Researcher: A tryptophan on a helix near the start of the chain marks this site on an ester cyclase from Microbacterium. The binder is a nanobody, and both chains are numbered sequentially, without an antibody scheme.

The target is: MDPWEMHAWYAEYLEACNRHDLDAIRSFVDPDVRRAHLPGGIDAWMTGVVEVLDAFPDWQVRRIQLVAEDDRIAAHVRASGTHTGAFRGIRPTRRHVNVAEFSFLRLAGGRIAEFAGTTDHAALLAQLSD

The starting binder is: EVKLVESGGGLVQPGGSLRLSCAASGRSIIRYTLGWYRQTPGKQRDLVAGIEVEYTTVYGDSVKGRFTISRDNTKNTVYLQMNSLKPEDTAVYYCAALAYRLSTGRVQYYWGQGTQVTVSS

Predicted complex (target, then binder):
Amino acid sequence: MDPWEMHAWYAEYLEACNRHDLDAIRSFVDPDVRRAHLPGGIDAWMTGVVEVLDAFPDWQVRRIQLVAEDDRIAAHVRASGTHTGAFRGIRPTRRHVNVAEFSFLRLAGGRIAEFAGTTDHAALLAQLSD
Amino acid sequence: EVKLVESGGGLVQPGGSLRLSCAASGRSIIRYTLGWYRQTPGKQRDLVAGIEVEYTTVYGDSVKGRFTISRDNTKNTVYLQMNSLKPEDTAVYYCAALAYRLSTGRVQYYWGQGTQVTVSS
């Protein structure tokens, strides 16, 4: 898959994420996915997805910028949702959150094989506290 | 399922301009990654310009600054404005729509039939 084709891949990946289609999301991720400084594997990945969707059932991710080169994607997105479920020990606040997410991915066989990324958790927690 | 028809090719002098159009039917282009490719005899098709669903664009090095890709989702059409044309821009130009298919794990290409652009004195 060349870098321009990876733009089409990422568009479908985001559509699956925004439909909250857990089976589709799972299919985009290598079962043995490696994450920088975090537990690897598809089970850990999907646990994180479910945690966010339980807390923010209207969670949506919008692409800001995408760069693809070789087998790697660098992505800048904004993620938003309404806090209506418990998250990290915080009871529902009904506050709306909007945070930046940055990630680097390596693709193999149309699946995320390596992932390093960050969500602005400090901004997220501050939005829930205030 | 999406069908693409290119138009606007022709013969033009060096330094001239052309505007290519790609009319889509059968499906809306709104969710497709779109591109213009070109091919000379004996070579594979090369990406000239691409535009994705959120309007980010890419250009081949040899056309950057001279060509502009755009999309009009309401007219179901993608365009390529070609300025300052050079003889090396002579090729068959193809419009393409790209969709990643979960069922195959591959990007599906939908091609037009192509339009000839010839730049010569």
């Amino acid at each position: 898959m060349d870098p321009w084709e990876m733009h089409a891949w990422y568009a479908e990946y985001l559509e699956a994420c925004n439909r909250h289609d857990l089976d589709a999301i799972r299919s985009f991720v290598d079962p043995d996915v490696r994450r920088a400084h975090l537990p690897g594997g598809i089970d850990a990945w999907m646990t994180g997805v479910v945690e966010v969707l339980d807390a923010f059932p209207d969670w949506q991710v919008r692409r800001i910028q995408l760069v693809a080169e070789d087998d790697r994607i660098a992505a800048h997105v904004r993620a938003s949702g309404t806090h209506t479920g418990a998250f990290r020990g915080i009871r529902p606040t009904r506050r709306h959150v909007n945070v930046a997410e940055f990630s680097f991915l390596r693709l193999a066989g149309g699946r995320i094989a390596e992932f390093a990324g960050t969500t602005d958790h400090a901004a997220l927690l501050a939005q829930l506290s205030d | 399922e999406v069908k693409l028809v290119e138009s606007g090719g022709g013969l033009v002098q060096p330094g001239g301009s052309l505007r290519l159009s790609c009319a889509a039917s059968g499906r809306s282009i709104i969710r497709y990654t779109l591109g213009w490719y070109r091919q000379t005899p004996g070579k594979q098709r090369d990406l000239v310009a691409g535009i994705e669903v959120e309007y980010t664009t890419v250009y081949g090095d040899s056309v950057k600054g001279r060509f502009t890709i755009s999309r009009d989702n309401t007219k179901n059409t993608v365009y390529l404005q070609m300025n300052s044309l050079k003889p090396e821009d002579t090729a068959v130009y193809y419009c393409a729509a790209l969709a990643y298919r979960l069922s195959t794990g591959r990007v599906q290409y939908y091609w037009g039939q192509g339009t000839q652009v010839t730049v010569s004195s």

How do they meet?

Modeller: Every structure and binding outcome here comes from computation, not measurement. That tryptophan, target W4, lies against binder T33, L47, E52 and V58. Binder E52 also forms a salt bridge with target R63, and binder R31 another with target E15. The binder's CDR3 loop covers target M1, E5, W9, E12 and F28. Each step makes replacements in the parent, meaning the best binder so far, and is compared with it.

Researcher: What does L102S do?

Modeller: It comes out behind in the prediction. This CDR3 leucine rests on target F28, whereas serine only grazes target S27. The likely cost is losing hydrophobic cover for the aromatic ring.

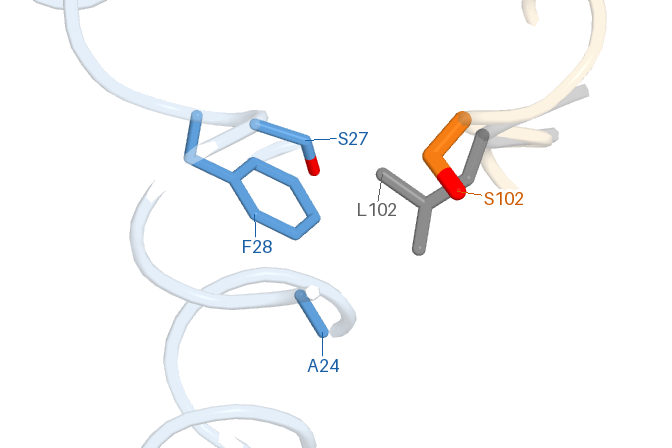
L102S beside target A24, S27 and F28, with the old side chain gray, the new one orange and target residues blue. Each close-up shows one of several predicted models, with close polar atoms joined by dashes; the text goes by what most predictions agree on, which may be fewer bonds.

Researcher: And R31K+G50I?

Modeller: A large predicted loss. In the parent, CDR1's R31 pairs with target E15, and CDR2's G50 just brushes target W4. The variant cannot be placed reliably on the target. Isoleucine may crowd the tryptophan, but the two effects cannot be separated.

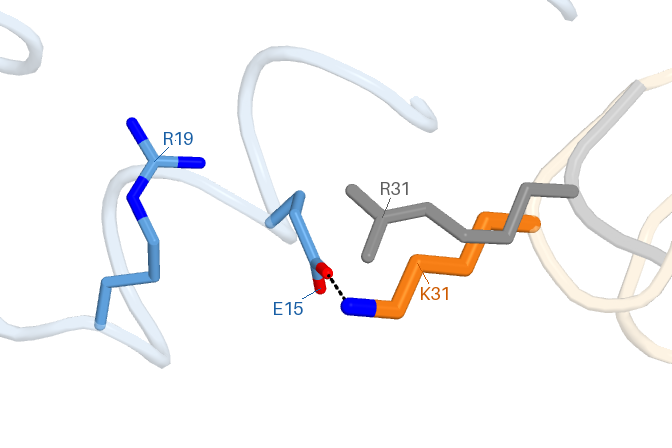
R31K with target E15 and R19.

Researcher: How does I51V+Y100K fare?

Modeller: It falls far behind in the prediction, with no dependable binding arrangement. CDR2's I51 hardly meets target W4, while CDR3's Y100 lies against target M1, W9, E12 and F28. Losing that broad ring is the likelier cause, though this step does not isolate it.

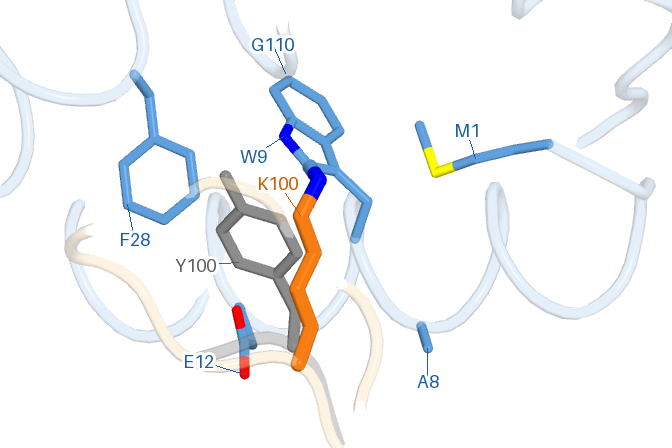
Y100K among target M1, W9, E12 and F28.

Researcher: What about L102D?

Modeller: It is predicted to be very harmful. Leucine's contact with target F28 gives way to a complex too uncertain to describe. Both polar replacements here do badly, and I infer that a charge suits this hydrophobic spot even less than a hydroxyl.

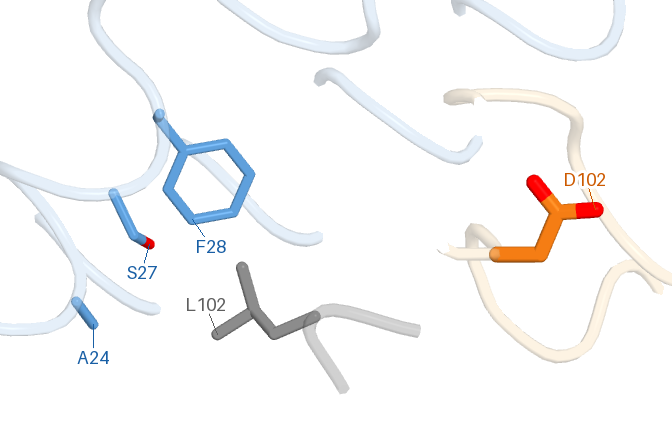
L102D laid onto the parent's pose, near target A24, S27 and F28.

Researcher: What happens with L98V?

Modeller: That is a predicted loss. CDR3's L98 reaches target E5, but the shorter valine only skims target A8. Binder T33 also loses its contact with A8, and new contacts from binder T56 and V107 do not compensate. Leucine's reach appears to matter.

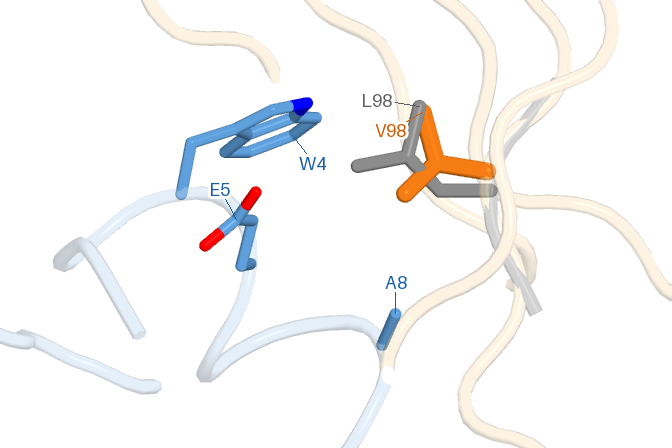
L98V with target W4, E5 and A8.

Researcher: And S28R+A99I?

Modeller: This pair comes out ahead in the prediction and becomes the parent. CDR1 position 28 has no lasting target contact with either side chain. In CDR3, A99 has none either, but I99 lies against target E12, and binder V53 now meets target A11. The added packing is a plausible cause, although neither replacement is tested alone.

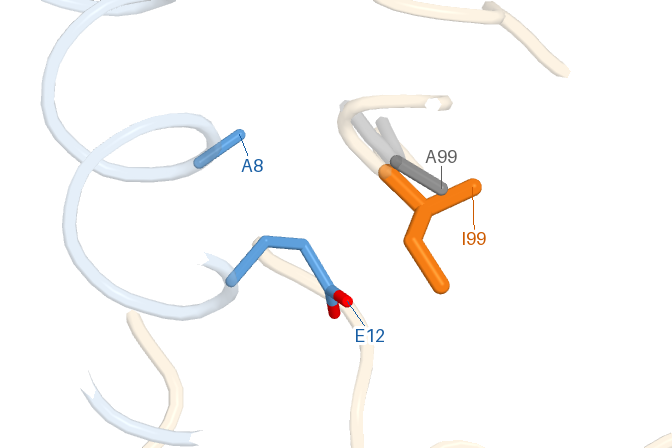
A99I with target A8 and E12.

Researcher: What does E54D do?

Modeller: It is predicted to be harmful. This CDR2 glutamate leans on target R63, and aspartate keeps that contact while adding a salt bridge. Binder E52 gains a hydrogen bond to target H7, while binder V53 leaves target A11. These contacts do not readily explain the result.

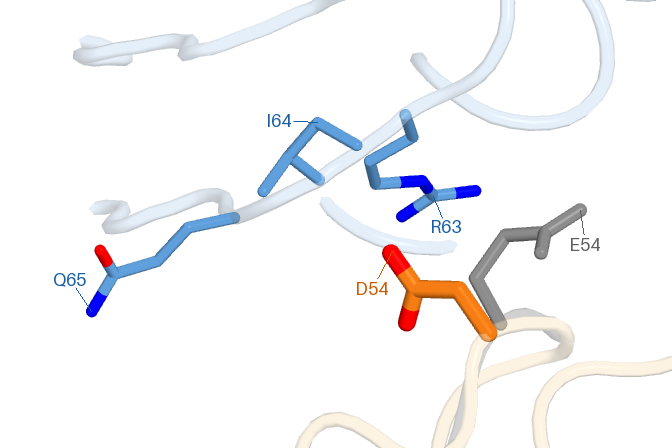
E54D beside target R63, I64 and Q65.

Researcher: How about V58L+Y100R?

Modeller: The predicted loss is large. The parent has CDR2's V58 on target W4 and Y100 against target W9 and F28, while the variant has no trustworthy placement. As with lysine, a flexible, charged chain probably substitutes poorly for tyrosine, but V58L may contribute.

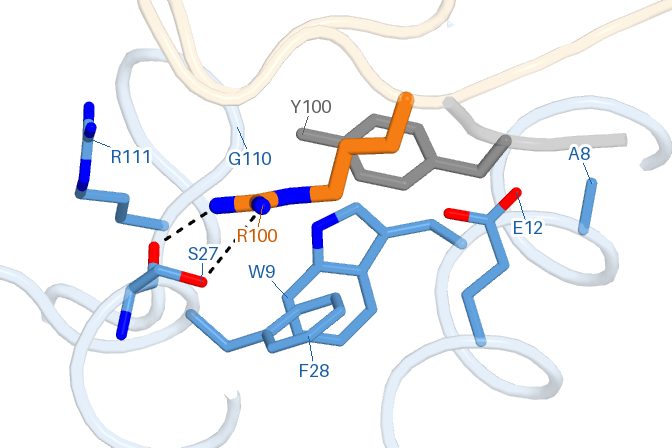
Y100R among target W9, E12, F28 and R111.

Researcher: And Y100H alone?

Modeller: It comes out far behind in the prediction. Histidine still touches target W9, E12 and F28 but misses M1, and binder V53 loses target A11. This step does isolate position 100, and suggests that a smaller, more polar ring fills the patch inadequately.

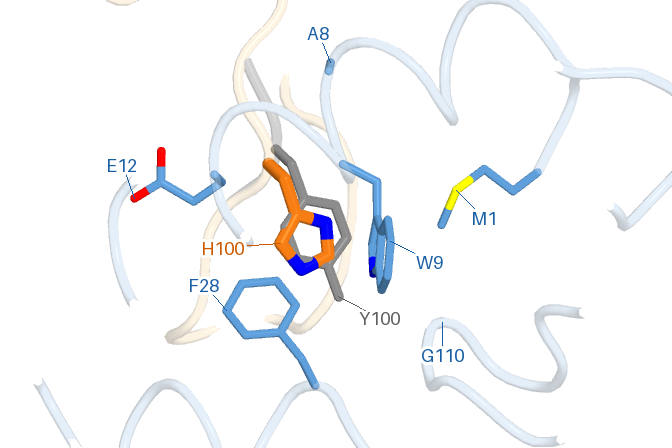
Y100H among target M1, W9, E12 and F28.

Researcher: What comes of E54G?

Modeller: It is predicted to be harmless, ranking about level, and the parent stays. Packing against target R63 gives way to a hydrogen bond from the binder's backbone. The glutamate side chain thus seems dispensable, so shortening alone cannot explain the aspartate result.

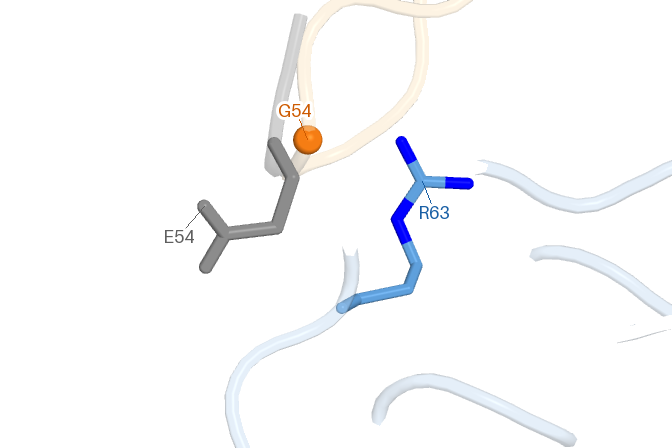
E54G with target R63.

Researcher: What about T33H?

Modeller: The prediction puts it far behind. CDR1's threonine sits against target W4 and A8. Histidine keeps both and adds target H7, including a hydrogen bond to its backbone, while binder V53 loses target A11. Despite the extra contacts, the ring may be too bulky this close to the helix.

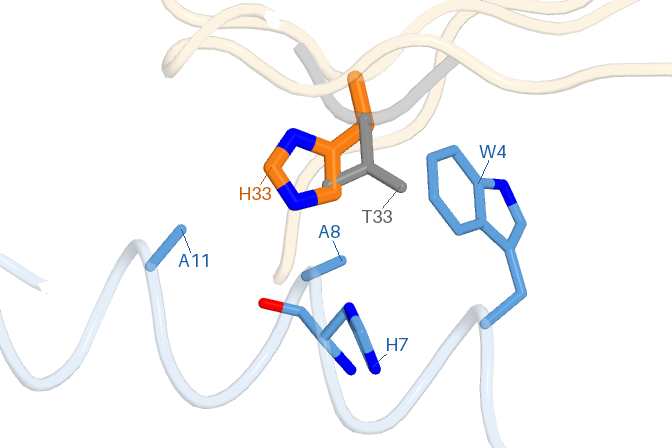
T33H with target W4, H7, A8 and A11.

Researcher: How does R31S+Y109R do?

Modeller: It brings a large predicted loss. In this parent, binder R31 sits near the like charge of target R19, and serine makes no consistent contact. CDR3's Y109 lies against target E5 and hydrogen-bonds to it, whereas arginine forms salt bridges with target D2 and E5. Binder V53 and I99 both lose their packing, which may outweigh the new charge pairs, but neither replacement can be singled out.

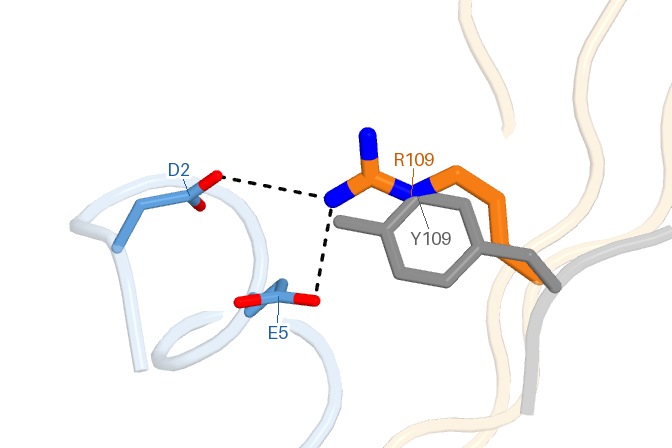
Y109R with target D2 and E5.

Researcher: And T56E?

Modeller: The prediction is essentially unchanged, so the parent is kept. This CDR2 position trades a hydrogen bond to target R63 for packing against target Q65, and binder E52 gains a hydrogen bond to target H7. The exchanges may roughly cancel.

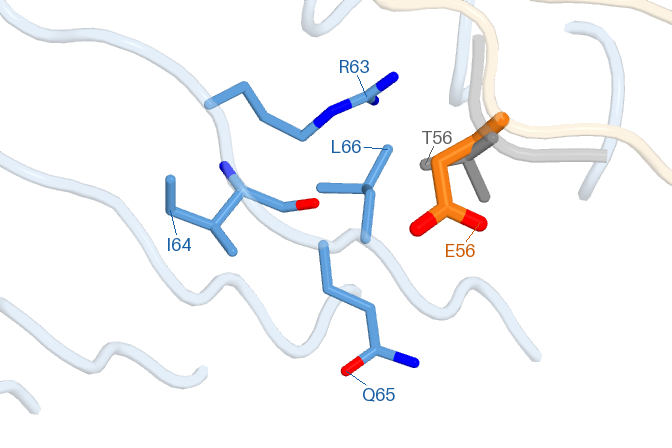
T56E beside target R63, I64, Q65 and L66.

Researcher: What does R31D do?

Modeller: It gives a predicted gain and is carried forward. Arginine's positive charge near target R19 disappears, and aspartate has no regular partner. Elsewhere, binder L34 gains a backbone hydrogen bond to target W4 and binder E52 a hydrogen bond to target H7, while binder V53 leaves target A11. Relief of repulsion is a reasonable inference. Serine should offer that too, but Y109R may mask it.

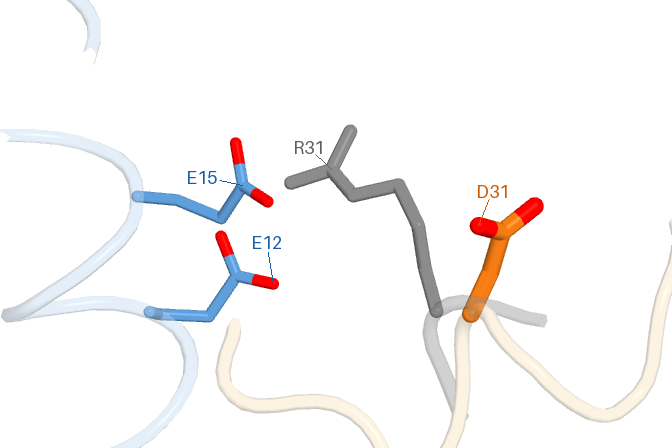
R31D with target E12 and E15.

Researcher: What about G35E?

Modeller: It is predicted to be severely harmful. This CDR1 glycine lies just within reach of target W4, and with glutamate no reliable complex emerges. There is probably little room for a long, charged side chain beside the tryptophan.

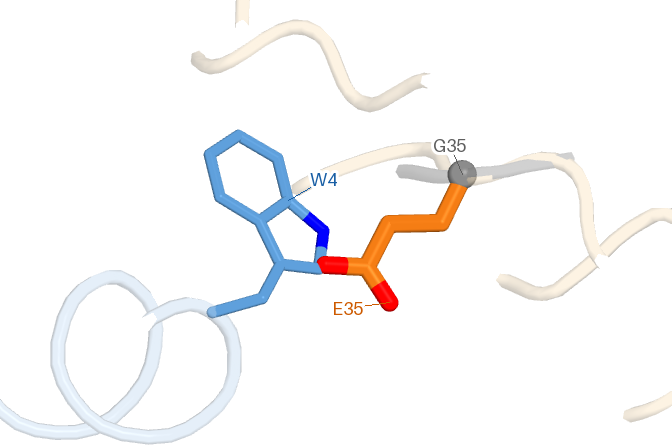
G35E laid onto the parent's pose, with target W4.

Researcher: And G35P+T56Q?

Modeller: That pair also lands far behind in the prediction. Proline loses glycine's light touch on target W4, while position 56 only grazes the region around target L66, before and after. The hydrogen bonds from binder L34 and E52 vanish, as does binder T33's contact with target A8. I suspect proline distorts the backbone, since position 56 tolerates glutamate, but the pair leaves that open.

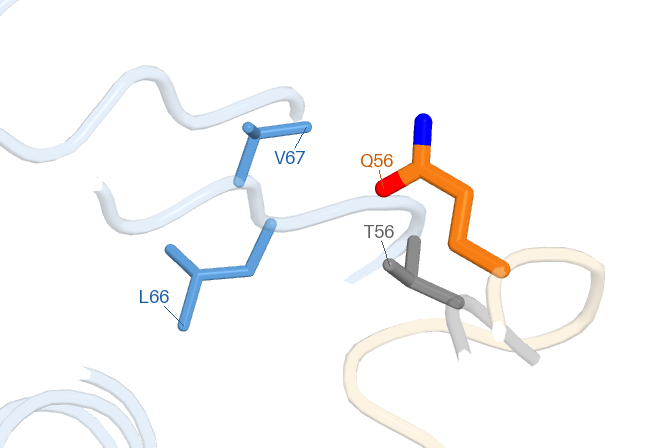
T56Q near target L66 and V67, with the old binder laid onto the new pose.

Researcher: How does V107I fare?

Modeller: It is neutral in the prediction and is not kept. CDR3's valine contacts target E5 and A8, while isoleucine contacts target M1 and E5. Either branched hydrophobic side chain seems adequate.

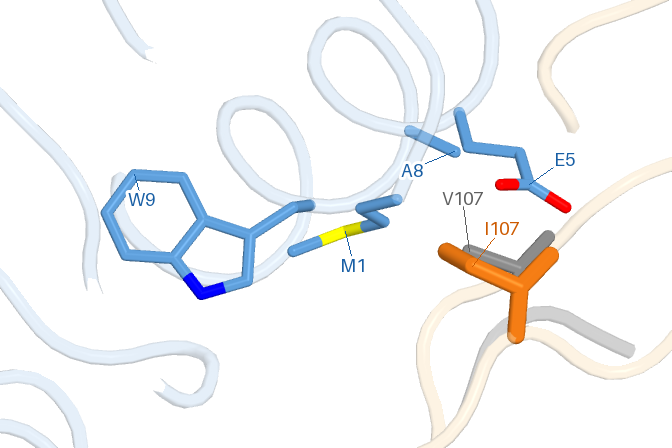
V107I with target M1, E5, A8 and W9.

Researcher: What happens with E52D?

Modeller: It is predicted to be helpful and joins the parent. In CDR2, aspartate keeps glutamate's contacts with target W4 and H7, the hydrogen bond to H7 and the salt bridge with target R63, though it no longer packs against that arginine. Binder V53 regains target A11 and binder T56 hydrogen-bonds to R63, while binder L34 loses its bond to W4. The shorter acid may let the loop settle closer.

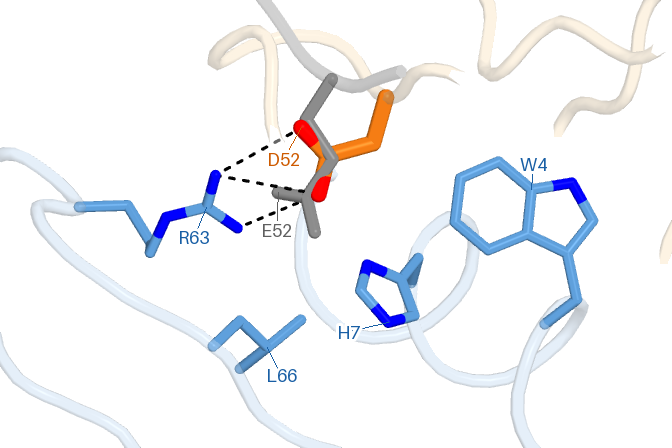
E52D with target W4, H7, R63 and L66.

Researcher: Which design ranks highest overall?

Modeller: The one carrying S28R+R31D+E52D+A99I. It comes out far ahead of the start in the prediction, and its interface is modelled with confidence.

Its sequence is: EVKLVESGGGLVQPGGSLRLSCAASGRRIIDYTLGWYRQTPGKQRDLVAGIDVEYTTVYGDSVKGRFTISRDNTKNTVYLQMNSLKPEDTAVYYCAALIYRLSTGRVQYYWGQGTQVTVSS

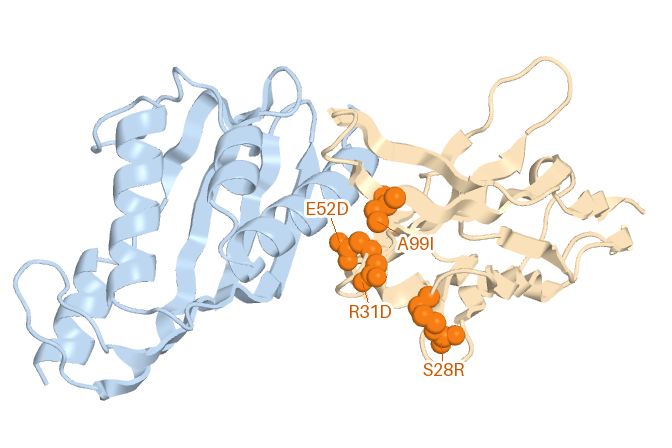
The whole final complex, with the target pale blue, the binder pale orange and side chains that differ from the start as orange spheres.

Researcher: So what does this target want from a binder?

Modeller: The predictions favor a close fit around target W4, supplied by binder T33, L47, D52 and V58, with small residues retained at 33, 35 and probably 50. At binder position 52 they prefer a short acid that engages both target H7 and R63.

In CDR3, they favor tyrosine at 100 across target M1, W9, E12 and F28, and leucine at 102 against target A24 and F28. Binder L98, V107 and Y109 gather around target E5. Isoleucine at 99 adds packing against target E12, though its predicted benefit is seen only together with S28R. At binder position 31, aspartate is preferred to an arginine near target R19.

There is some latitude in the binder, since glycine at 54, glutamate at 56 and isoleucine at 107 each leave the prediction about level. The choices to avoid are small polar or acidic residues at 102, histidine and probably positive charges at 100, valine at 98, aspartate at 54, and added bulk beside target W4. An extra salt bridge or hydrogen bond is no guarantee of better predicted binding, particularly when packing is lost elsewhere.